# Reading a nanobody interface against a Neisseriaceae phage-associated protein

The target is a phage-associated protein from Neisseriaceae, possibly a single domain of it. The binder is a nanobody.

Target sequence: MIKQFEIHGGVKKQLQAYLDAQNTDLKTAMDSEPLNREVAAIVHDGLPAMVKKIYSLEKMQKFFWEKKDLMVEFVAARLAAAEKKPKGSKNTNQKKR

Starting nanobody: QVQLVESGGGLVQAGGSLRLSCAASGFTISTNFMWWYRQAPGKEREWVAAILVLPDETWYADSVKGRFTISRDNAKNTVYLQMNSLKPEDTAVYYCNVTFFFGFDEGYQYWGQGTQVTVSA

Folding the sequences together gives this model.
């Protein structure tokens, strides 16, 4: 039986810390190509190792910039969910990545 | 609830073709990595093909390039694996997998139960 794997939540904390350090919100950051590239790098670093083997950082950075309006919506939804403490959290038996 | 259900496996002669289906429910397959893996008896599970819907991009393991094609039907929320020129070494249980692209706190990988593919010489 195959267990489901979960990604550690460190990406969300790093992304929030990055935006705070830049003194900006997500939408404004994503409209700036240098900041957009760093947001993509933070998200990419949190992907499973198998995904990173086939989906390069450079390709993800290109996608994040070319589709930045769409990426803002997806990332913002995940950040907003994190700011609201989840109720009835999943049974997460977190293991090393 | 995320669920992946594979179908289309069976017995086929070498050189033949099969098309596997992975019906997804509980999430929309767009914007996520959808994968096919396989596991032959006594071997470790191995990646076979992957698709990322946005952008619409596909990847294949070297052992199946040119023979297998991963595709999708968003309206049916289903991913396919077209397997052509099948060889006995393709015999395995084939699994569908989703890796959620934006699972920051609770990254999700979900697996189906698998479908058996047997290729006779």
């Amino acid at each position: 039986m195959i267990k489901q794997f979960e990604i550690h939540g460190g990406v969300k904390k790093q992304l929030q810390a990055y935006l705070d350090a830049q003194n900006t919100d997500l939408k404004t950051a994503m409209d700036s190509e240098p900041l957009n590239r760093e947001v993509a790098a933070i998200v990419h670093d949190g992907l499973p190792a198998m995904v990173k083997k086939i989906y390069s950082l450079e390709k993800m950075q290109k996608f994040f910039w070319e589709k930045k309006d769409l990426m803002v919506e997806f990332v913002a939804a995940r950040l907003a969910a994190a700011e609201k403490k989840p109720k009835g959290s999943k049974n997460t038996n977190q293991k090393k990545r | 609830q995320v669920q992946l259900v594979e179908s289309g496996g069976g017995l086929v002669q070498a050189g033949g073709s099969l098309r596997l289906s992975c019906a997804a429910s509980g999430f929309t397959i767009s914007t996520n990595f959808m994968w096919w893996y396989r596991q032959a008896p006594g071997k470790e599970r191995e990646w076979v093909a992957a698709i990322l819907v946005l952008p619409d991009e596909t990847w294949y393991a070297d052992s199946v390039k040119g023979r297998f094609t991963i595709s999708r039907d968003n309206a049916k929320n289903t991913v396919y694996l077209q397997m052509n020129s099948l060889k006995p070494e393709d015999t395995a249980v084939y699994y569908c997998n989703v890796t959620f692209f934006f699972g920051f706190d609770e990254g999700y990988q979900y697996w189906g139960q698998g479908t058996q593919v047997t290729v006779s010489a």

The site is mostly helical and rich in hydrophobic side chains, including the target's V51, I54, Y55, F63 and F74, with the charged K59 and R78 alongside. Numbering runs sequentially along each chain and follows no antibody scheme.

All structures and binding effects here are predicted by computation, and none is measured. Each round makes substitutions in the template, meaning the best design so far, and is judged against it.

## Round 1: F101L

Q: The binder's F101, in CDR3, rests against the target's Y55, M60 and F64. What does leucine do there?

A: The predicted effect is positive and large. L101 keeps M60 and trades the aromatic partners for L47. The binder's Y108 also gains the target's G46 and L47, and its E106 forms a salt bridge with R78. A smaller hydrophobic side chain may let the whole loop settle better. F101L enters the template.

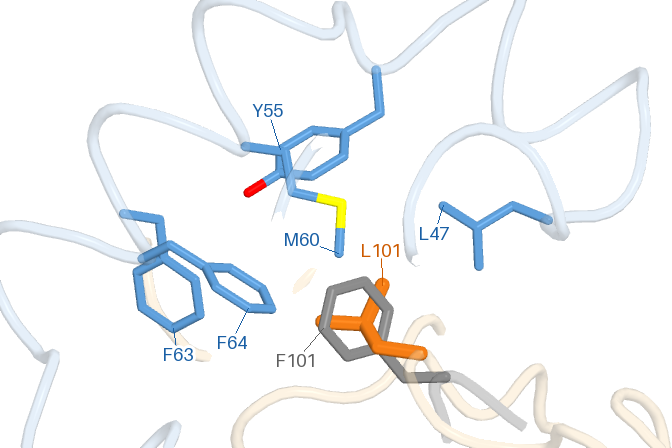
F101L among the target's L47, Y55, M60, F63 and F64, with the old side chain gray, the new one orange and target residues blue. The close-ups each come from a single predicted structure, whose polar contacts are dashed; the description keeps to bonds found in a majority of the models.

## Round 2: Q109E

Q: Q109, late in CDR3, touches the target's P48. How does a charged side chain of similar shape fare?

A: It has a negative predicted effect. The nanobody repositions, E109 meets the target's K3, and the binder's Y108 loses its hold on G46. Charge may be a poor match beside the nonpolar P48. Q109 stays.

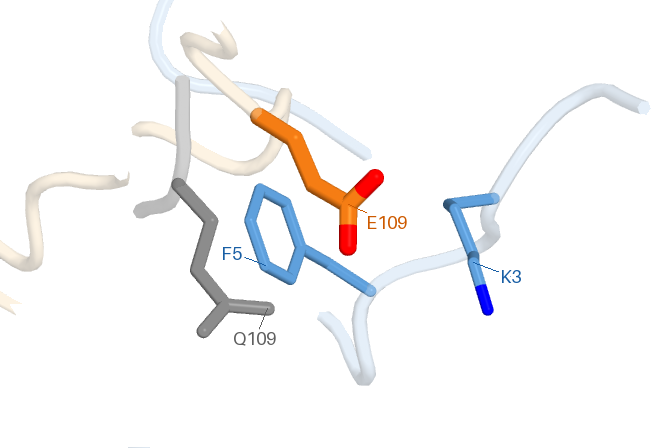
Q109E near the target's K3 and F5, with the old binder overlaid on the new pose.

## Round 3: T31I, L52F and W59F

Q: T31 in CDR1 touches the target's F63 and F74. In CDR2, L52 touches Y55, while W59 lies against I54 and hydrogen bonds to its backbone. What happens when all three change?

A: Together they give a positive predicted effect. I31 contacts F74, F52 reaches both Y55 and F63, and F59 covers I54 and Y55 without the hydrogen bond. Better hydrophobic packing is a plausible reason, though this round cannot divide the credit. All three are carried forward.

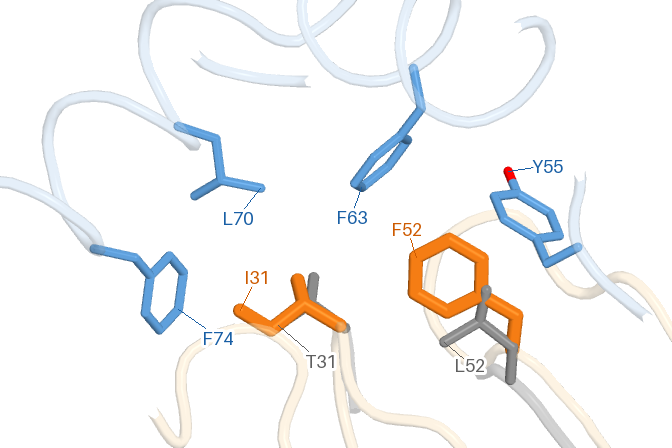
T31I and L52F beside the target's Y55, F63, L70 and F74.

## Round 4: P55A

Q: The binder's P55, in CDR2, leans on the target's F63. Does it matter if it becomes alanine?

A: The predicted effect is about neutral. A55 still reaches F63, suggesting that the proline ring is dispensable. The binder's F104 loses V43 and its Y108 loses a hydrogen bond to G46, at no evident cost. The template keeps P55.

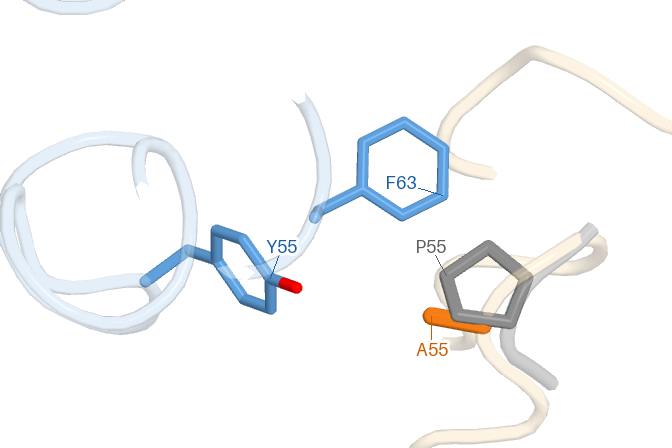
P55A next to the target's Y55 and F63.

## Round 5: I31T

Q: I31 sits against the target's F74. What follows from restoring threonine at this CDR1 position alone?

A: A large negative effect is predicted. T31 still touches F74, but the nanobody moves, and CDR3 loses contacts with the target's V43, M71 and R78. Both side chains branch close to the backbone, so isoleucine's larger, fully nonpolar surface probably makes the difference. This isolates I31 as valuable in the current template, where it remains.

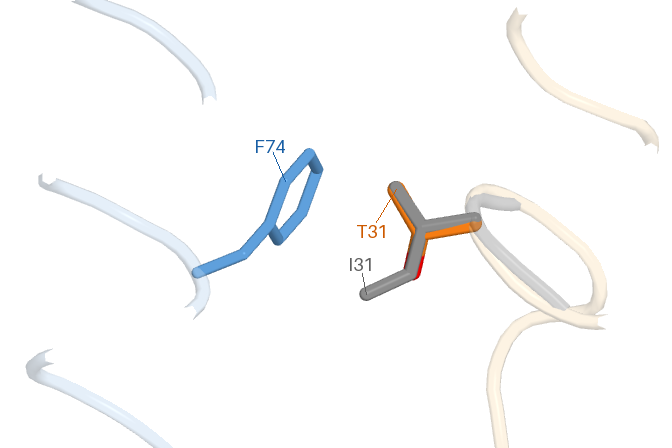
I31T at the target's F74, with the old binder superimposed on the new pose.

## Round 6: F104H

Q: F104 in CDR3 nestles among the target's V11, K12, L15, V43 and R78. How does histidine's ring compare?

A: The prediction is negative. H104 finds no lasting partner, the binding orientation changes, and the binder's F102 loses its backbone hydrogen bond to R78. A smaller, polar ring likely suits this patch of hydrocarbon side chains and long lysine and arginine stems less well. F104 is retained.

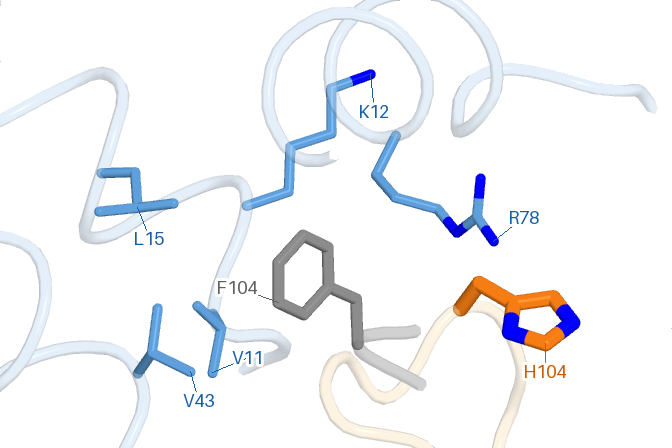
F104H with the target's V11, K12, L15, V43 and R78.

## Round 7: F59V

Q: The binder's F59 spans the target's I54 and Y55. What is the effect of valine at this CDR2 position?

A: Negative, by prediction. V59 holds I54 but no longer reaches Y55, and the binder's F52 exchanges F63 for I54. Valine is hydrophobic but probably too short to cover the surface that an aromatic ring does. F59 stays.

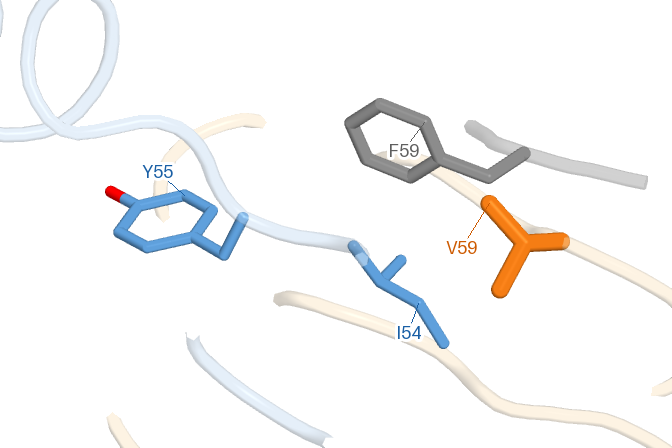
F59V facing the target's I54 and Y55.

## Round 8: F102L

Q: F102 in CDR3 contacts the target's V43, F64, M71, F74 and V75, and its backbone hydrogen bonds to R78. How does leucine fare?

A: This substitution has a positive predicted effect. L102 gives up F64, keeps the other partners and the hydrogen bond, and now also presses against R78. Next door, the binder's L101 gains V43. As in round 1, a compact, flexible side chain seems to fit between the helices better than a rigid ring. F102L joins the template.

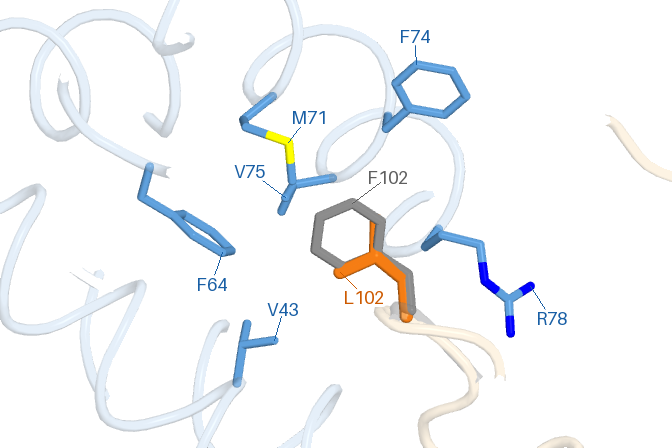
F102L surrounded by the target's V43, F64, M71, F74, V75 and R78.

## Round 9: Y108H

Q: Y108 in CDR3 lies along the target's G46, L47 and P48 and hydrogen bonds to the G46 backbone. What does histidine do here?

A: The predicted effect is negative. H108 retains only P48. The shorter ring apparently cannot supply tyrosine's combination of broad packing and a hydroxyl at its tip. The template is unchanged.

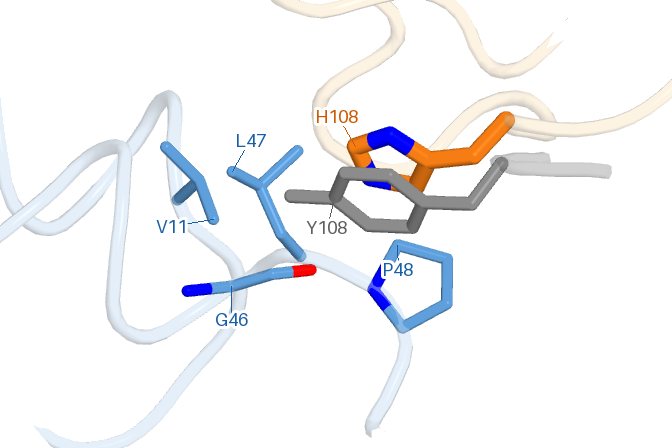
Y108H near the target's V11, G46, L47 and P48.

## Round 10: I31Y, L101T and D105R

Q: The binder's I31 touches the target's F74, L101 touches V43, L47 and M60, and D105 touches G10. What comes of changing them together?

A: The combination is predicted to be strongly negative. No reliable bound arrangement emerges, so new contacts cannot be read. Added bulk at 31, polarity at 101 or reversed charge at 105 could each contribute. None is adopted.

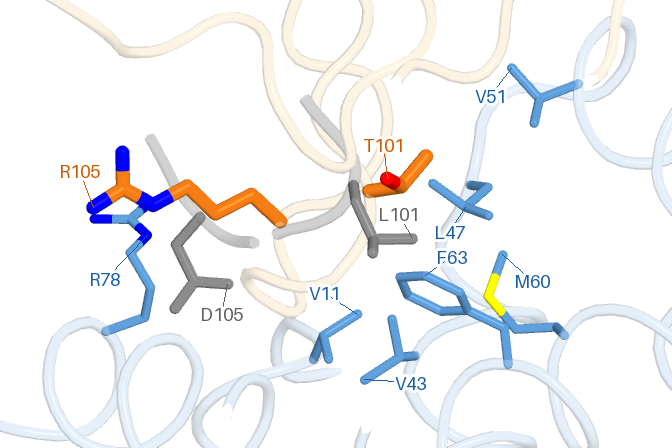
D105R and L101T, with the variant placed on the earlier design's pose, near the target's V11, V43, L47, V51, M60, F63 and R78.

## Round 11: Y108D

Q: How does aspartate perform in place of Y108, which covers the target's G46, L47 and P48?

A: Here the predicted effect is negative and large. D108 makes no consistent contact, and the nanobody reorients. The binder's L102 loses its hydrogen bond to R78, and E106 loses its salt bridge there. A short, charged side chain probably leaves this nonpolar stretch uncovered and CDR3 less well braced. Y108 stays.

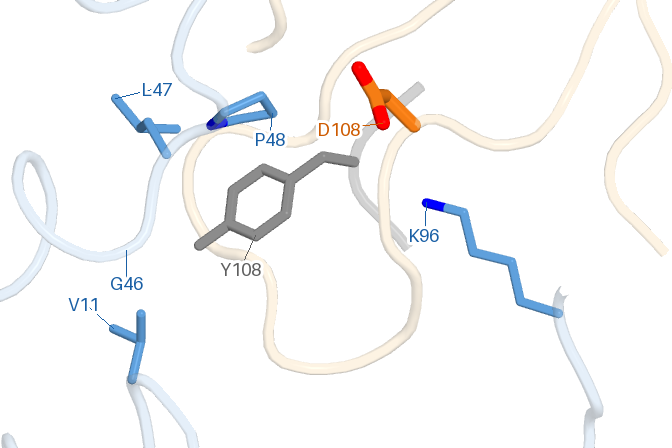
Y108D with the target's V11, G46, L47, P48 and K96.

## Round 12: E57Y

Q: E57 in CDR2 touches the target's Y55 and forms a salt bridge with K59. What happens with tyrosine?

A: The substitution carries a large negative predicted effect. Y57 touches both residues, but the salt bridge is gone. The binder settles differently, and its F104 loses V11 and K12. The charge pair may help set the nanobody's orientation in a way that packing does not. E57 is kept.

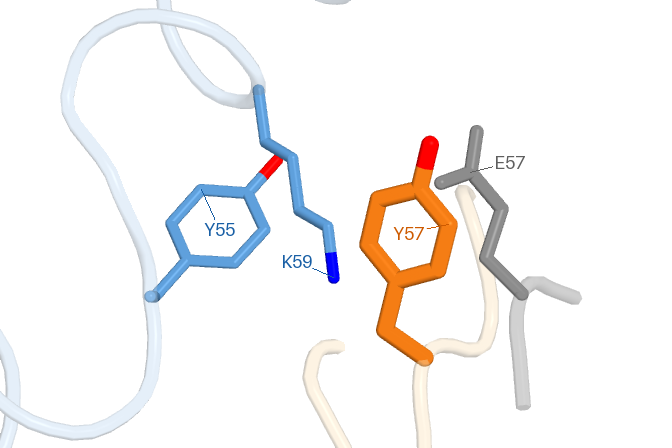
E57Y beside the target's Y55 and K59.

## Round 13: F33L

Q: F33 in CDR1 contacts the target's V51, Y55 and M60. What does leucine do at this phenylalanine position?

A: The predicted effect is strongly negative. L33 holds only Y55, and the binder's F52 and P55 both lose F63. Unlike positions 101 and 102, this one seems to need the ring's full reach. F33 remains.

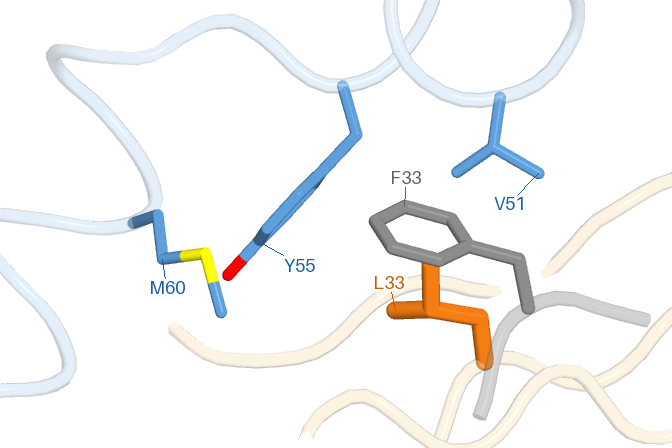
F33L against the target's V51, Y55 and M60.

## Round 14: A50G

Q: The binder's A50, in CDR2, only grazes the target's I54. What does removing its methyl group do?

A: It produces a large negative predicted effect. G50 has no stable contact, the nanobody shifts, and its W35 and W47 both lose the target's M50. The faint original contact hardly explains this. Alanine may instead support the nearby tryptophans or stiffen its strand. A50 stays.

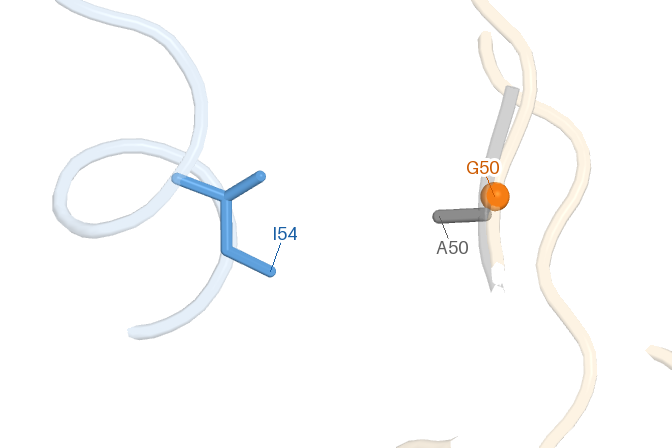
A50G near the target's I54.

## Round 15: T28N, F33I and L54I

Q: In CDR1, T28 has no regular target partner, and F33 touches V51, Y55 and M60. In CDR2, L54 touches the target's F63 and K67. How do these substitutions fare as a set?

A: Their joint predicted effect is very negative. The binder changes position, N28 remains unengaged, I33 just brushes V51, and the binder's I54 keeps F63 without K67. Lost packing at 33 is a suspect, but this round cannot separate the three. The set is dropped.

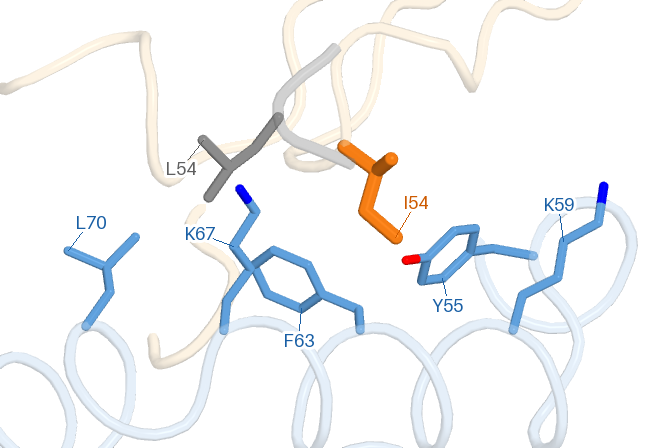
L54I with the target's Y55, K59, F63, K67 and L70.

## Round 16: F33I

Q: What happens when isoleucine alone replaces F33, the partner of the target's V51, Y55 and M60?

A: The predicted effect is again large and negative. I33 only skims V51, the complex rearranges, and the binder's F52 loses F63 while T99 loses V51. Neither leucine nor isoleucine appears able to fill the ring's space. F33I could by itself account for round 15, leaving T28N and L54I unjudged. F33 stays.

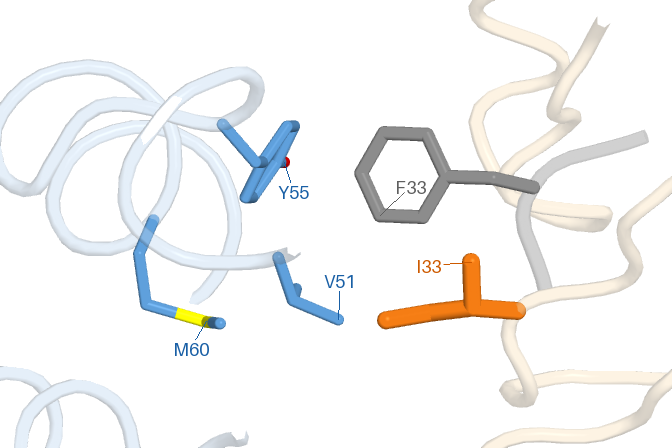
F33I facing the target's V51, Y55 and M60.

## Round 17: Y108T

Q: Threonine, like tyrosine, has a hydroxyl. How does it fare in place of Y108, against the target's G46, L47 and P48?

A: The prediction shows a large negative effect. T108 has no persistent contact, and as the binder moves, its F33 loses M60 and its F104 loses V11. Reach probably matters here: histidine keeps some contact and costs less than the shorter aspartate and threonine. Y108 is retained.

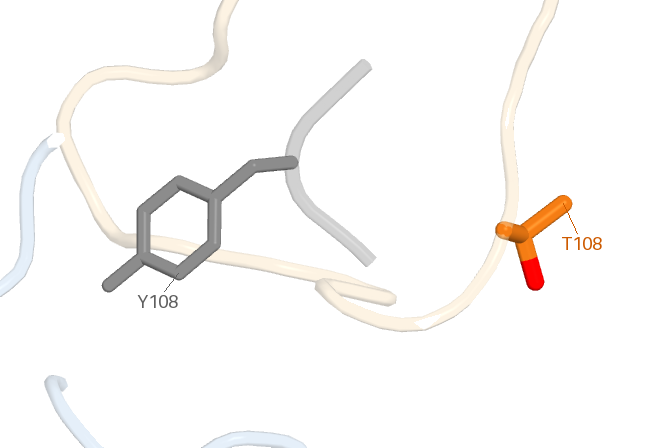
Y108T, with the old binder overlaid on the new pose and no target residue near enough to draw.

## Round 18: T99P, F104Y and Y108I

Q: In CDR3, T99 touches the target's P48 and V51, F104 touches V11, K12, L15, V43 and R78, and Y108 covers G46, L47 and P48. What results from replacing all three?

A: The predicted effect is strongly negative, and the modelled complex is too uncertain to interpret. Losing Y108 fits the earlier pattern, but proline could also distort the loop, and the added hydroxyl at 104 may suit its patch poorly. No single substitution can be blamed, and none is kept.

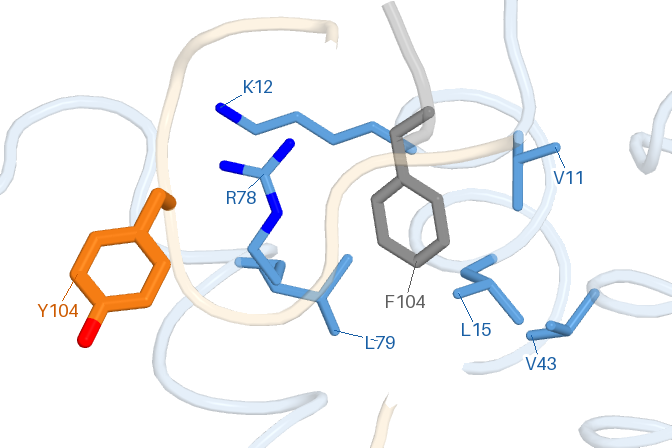
F104Y, with the variant set on the earlier design's pose, among the target's V11, K12, L15, V43, R78 and L79.

## The resulting design

The best design overall comes from round 8 and carries T31I, L52F, W59F, F101L and F102L. Its predicted binding is far better than the starting nanobody's, and its interface is modelled with confidence.

Final sequence: QVQLVESGGGLVQAGGSLRLSCAASGFTISINFMWWYRQAPGKEREWVAAIFVLPDETFYADSVKGRFTISRDNAKNTVYLQMNSLKPEDTAVYYCNVTFLLGFDEGYQYWGQGTQVTVSA

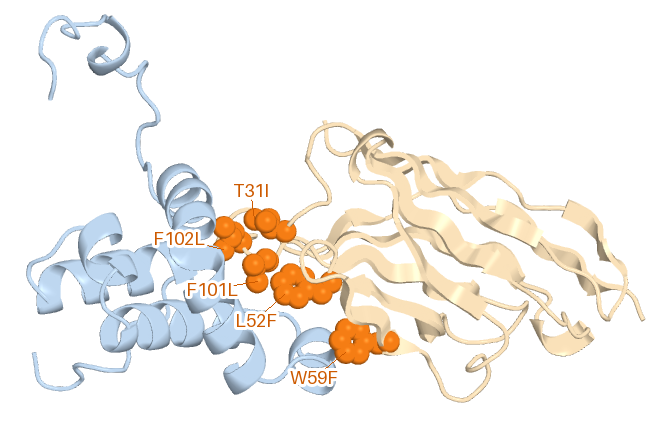
The final complex, with the target pale blue, the binder pale orange and side chains that differ from the start as orange spheres.

## What this target wants

The predictions favor hydrophobic side chains sized to each spot. In CDR3, leucine is preferred to phenylalanine at 101 and 102, which together meet the target's V43, L47, M60, M71, F74 and V75. Large rings are favored elsewhere: the binder's F33 against V51, Y55 and M60, F59 over I54 and Y55, F104 near V11 and L15, and Y108 along G46 to P48. The binder's I31 suits F74. Its F52 bridges Y55 and F63, though that substitution is never tested alone.

Polar contacts complete the modelled interface. The binder's E57 pairs with the target's K59, while E106 and the CDR3 backbone hold R78.

The predictions argue against shrinking the rings at 33, 59, 104 or 108, returning threonine to 31, trading the charge at 57 for tyrosine, or placing an acid at 108 or 109. They also favor keeping A50, which matters more than its slight contact suggests.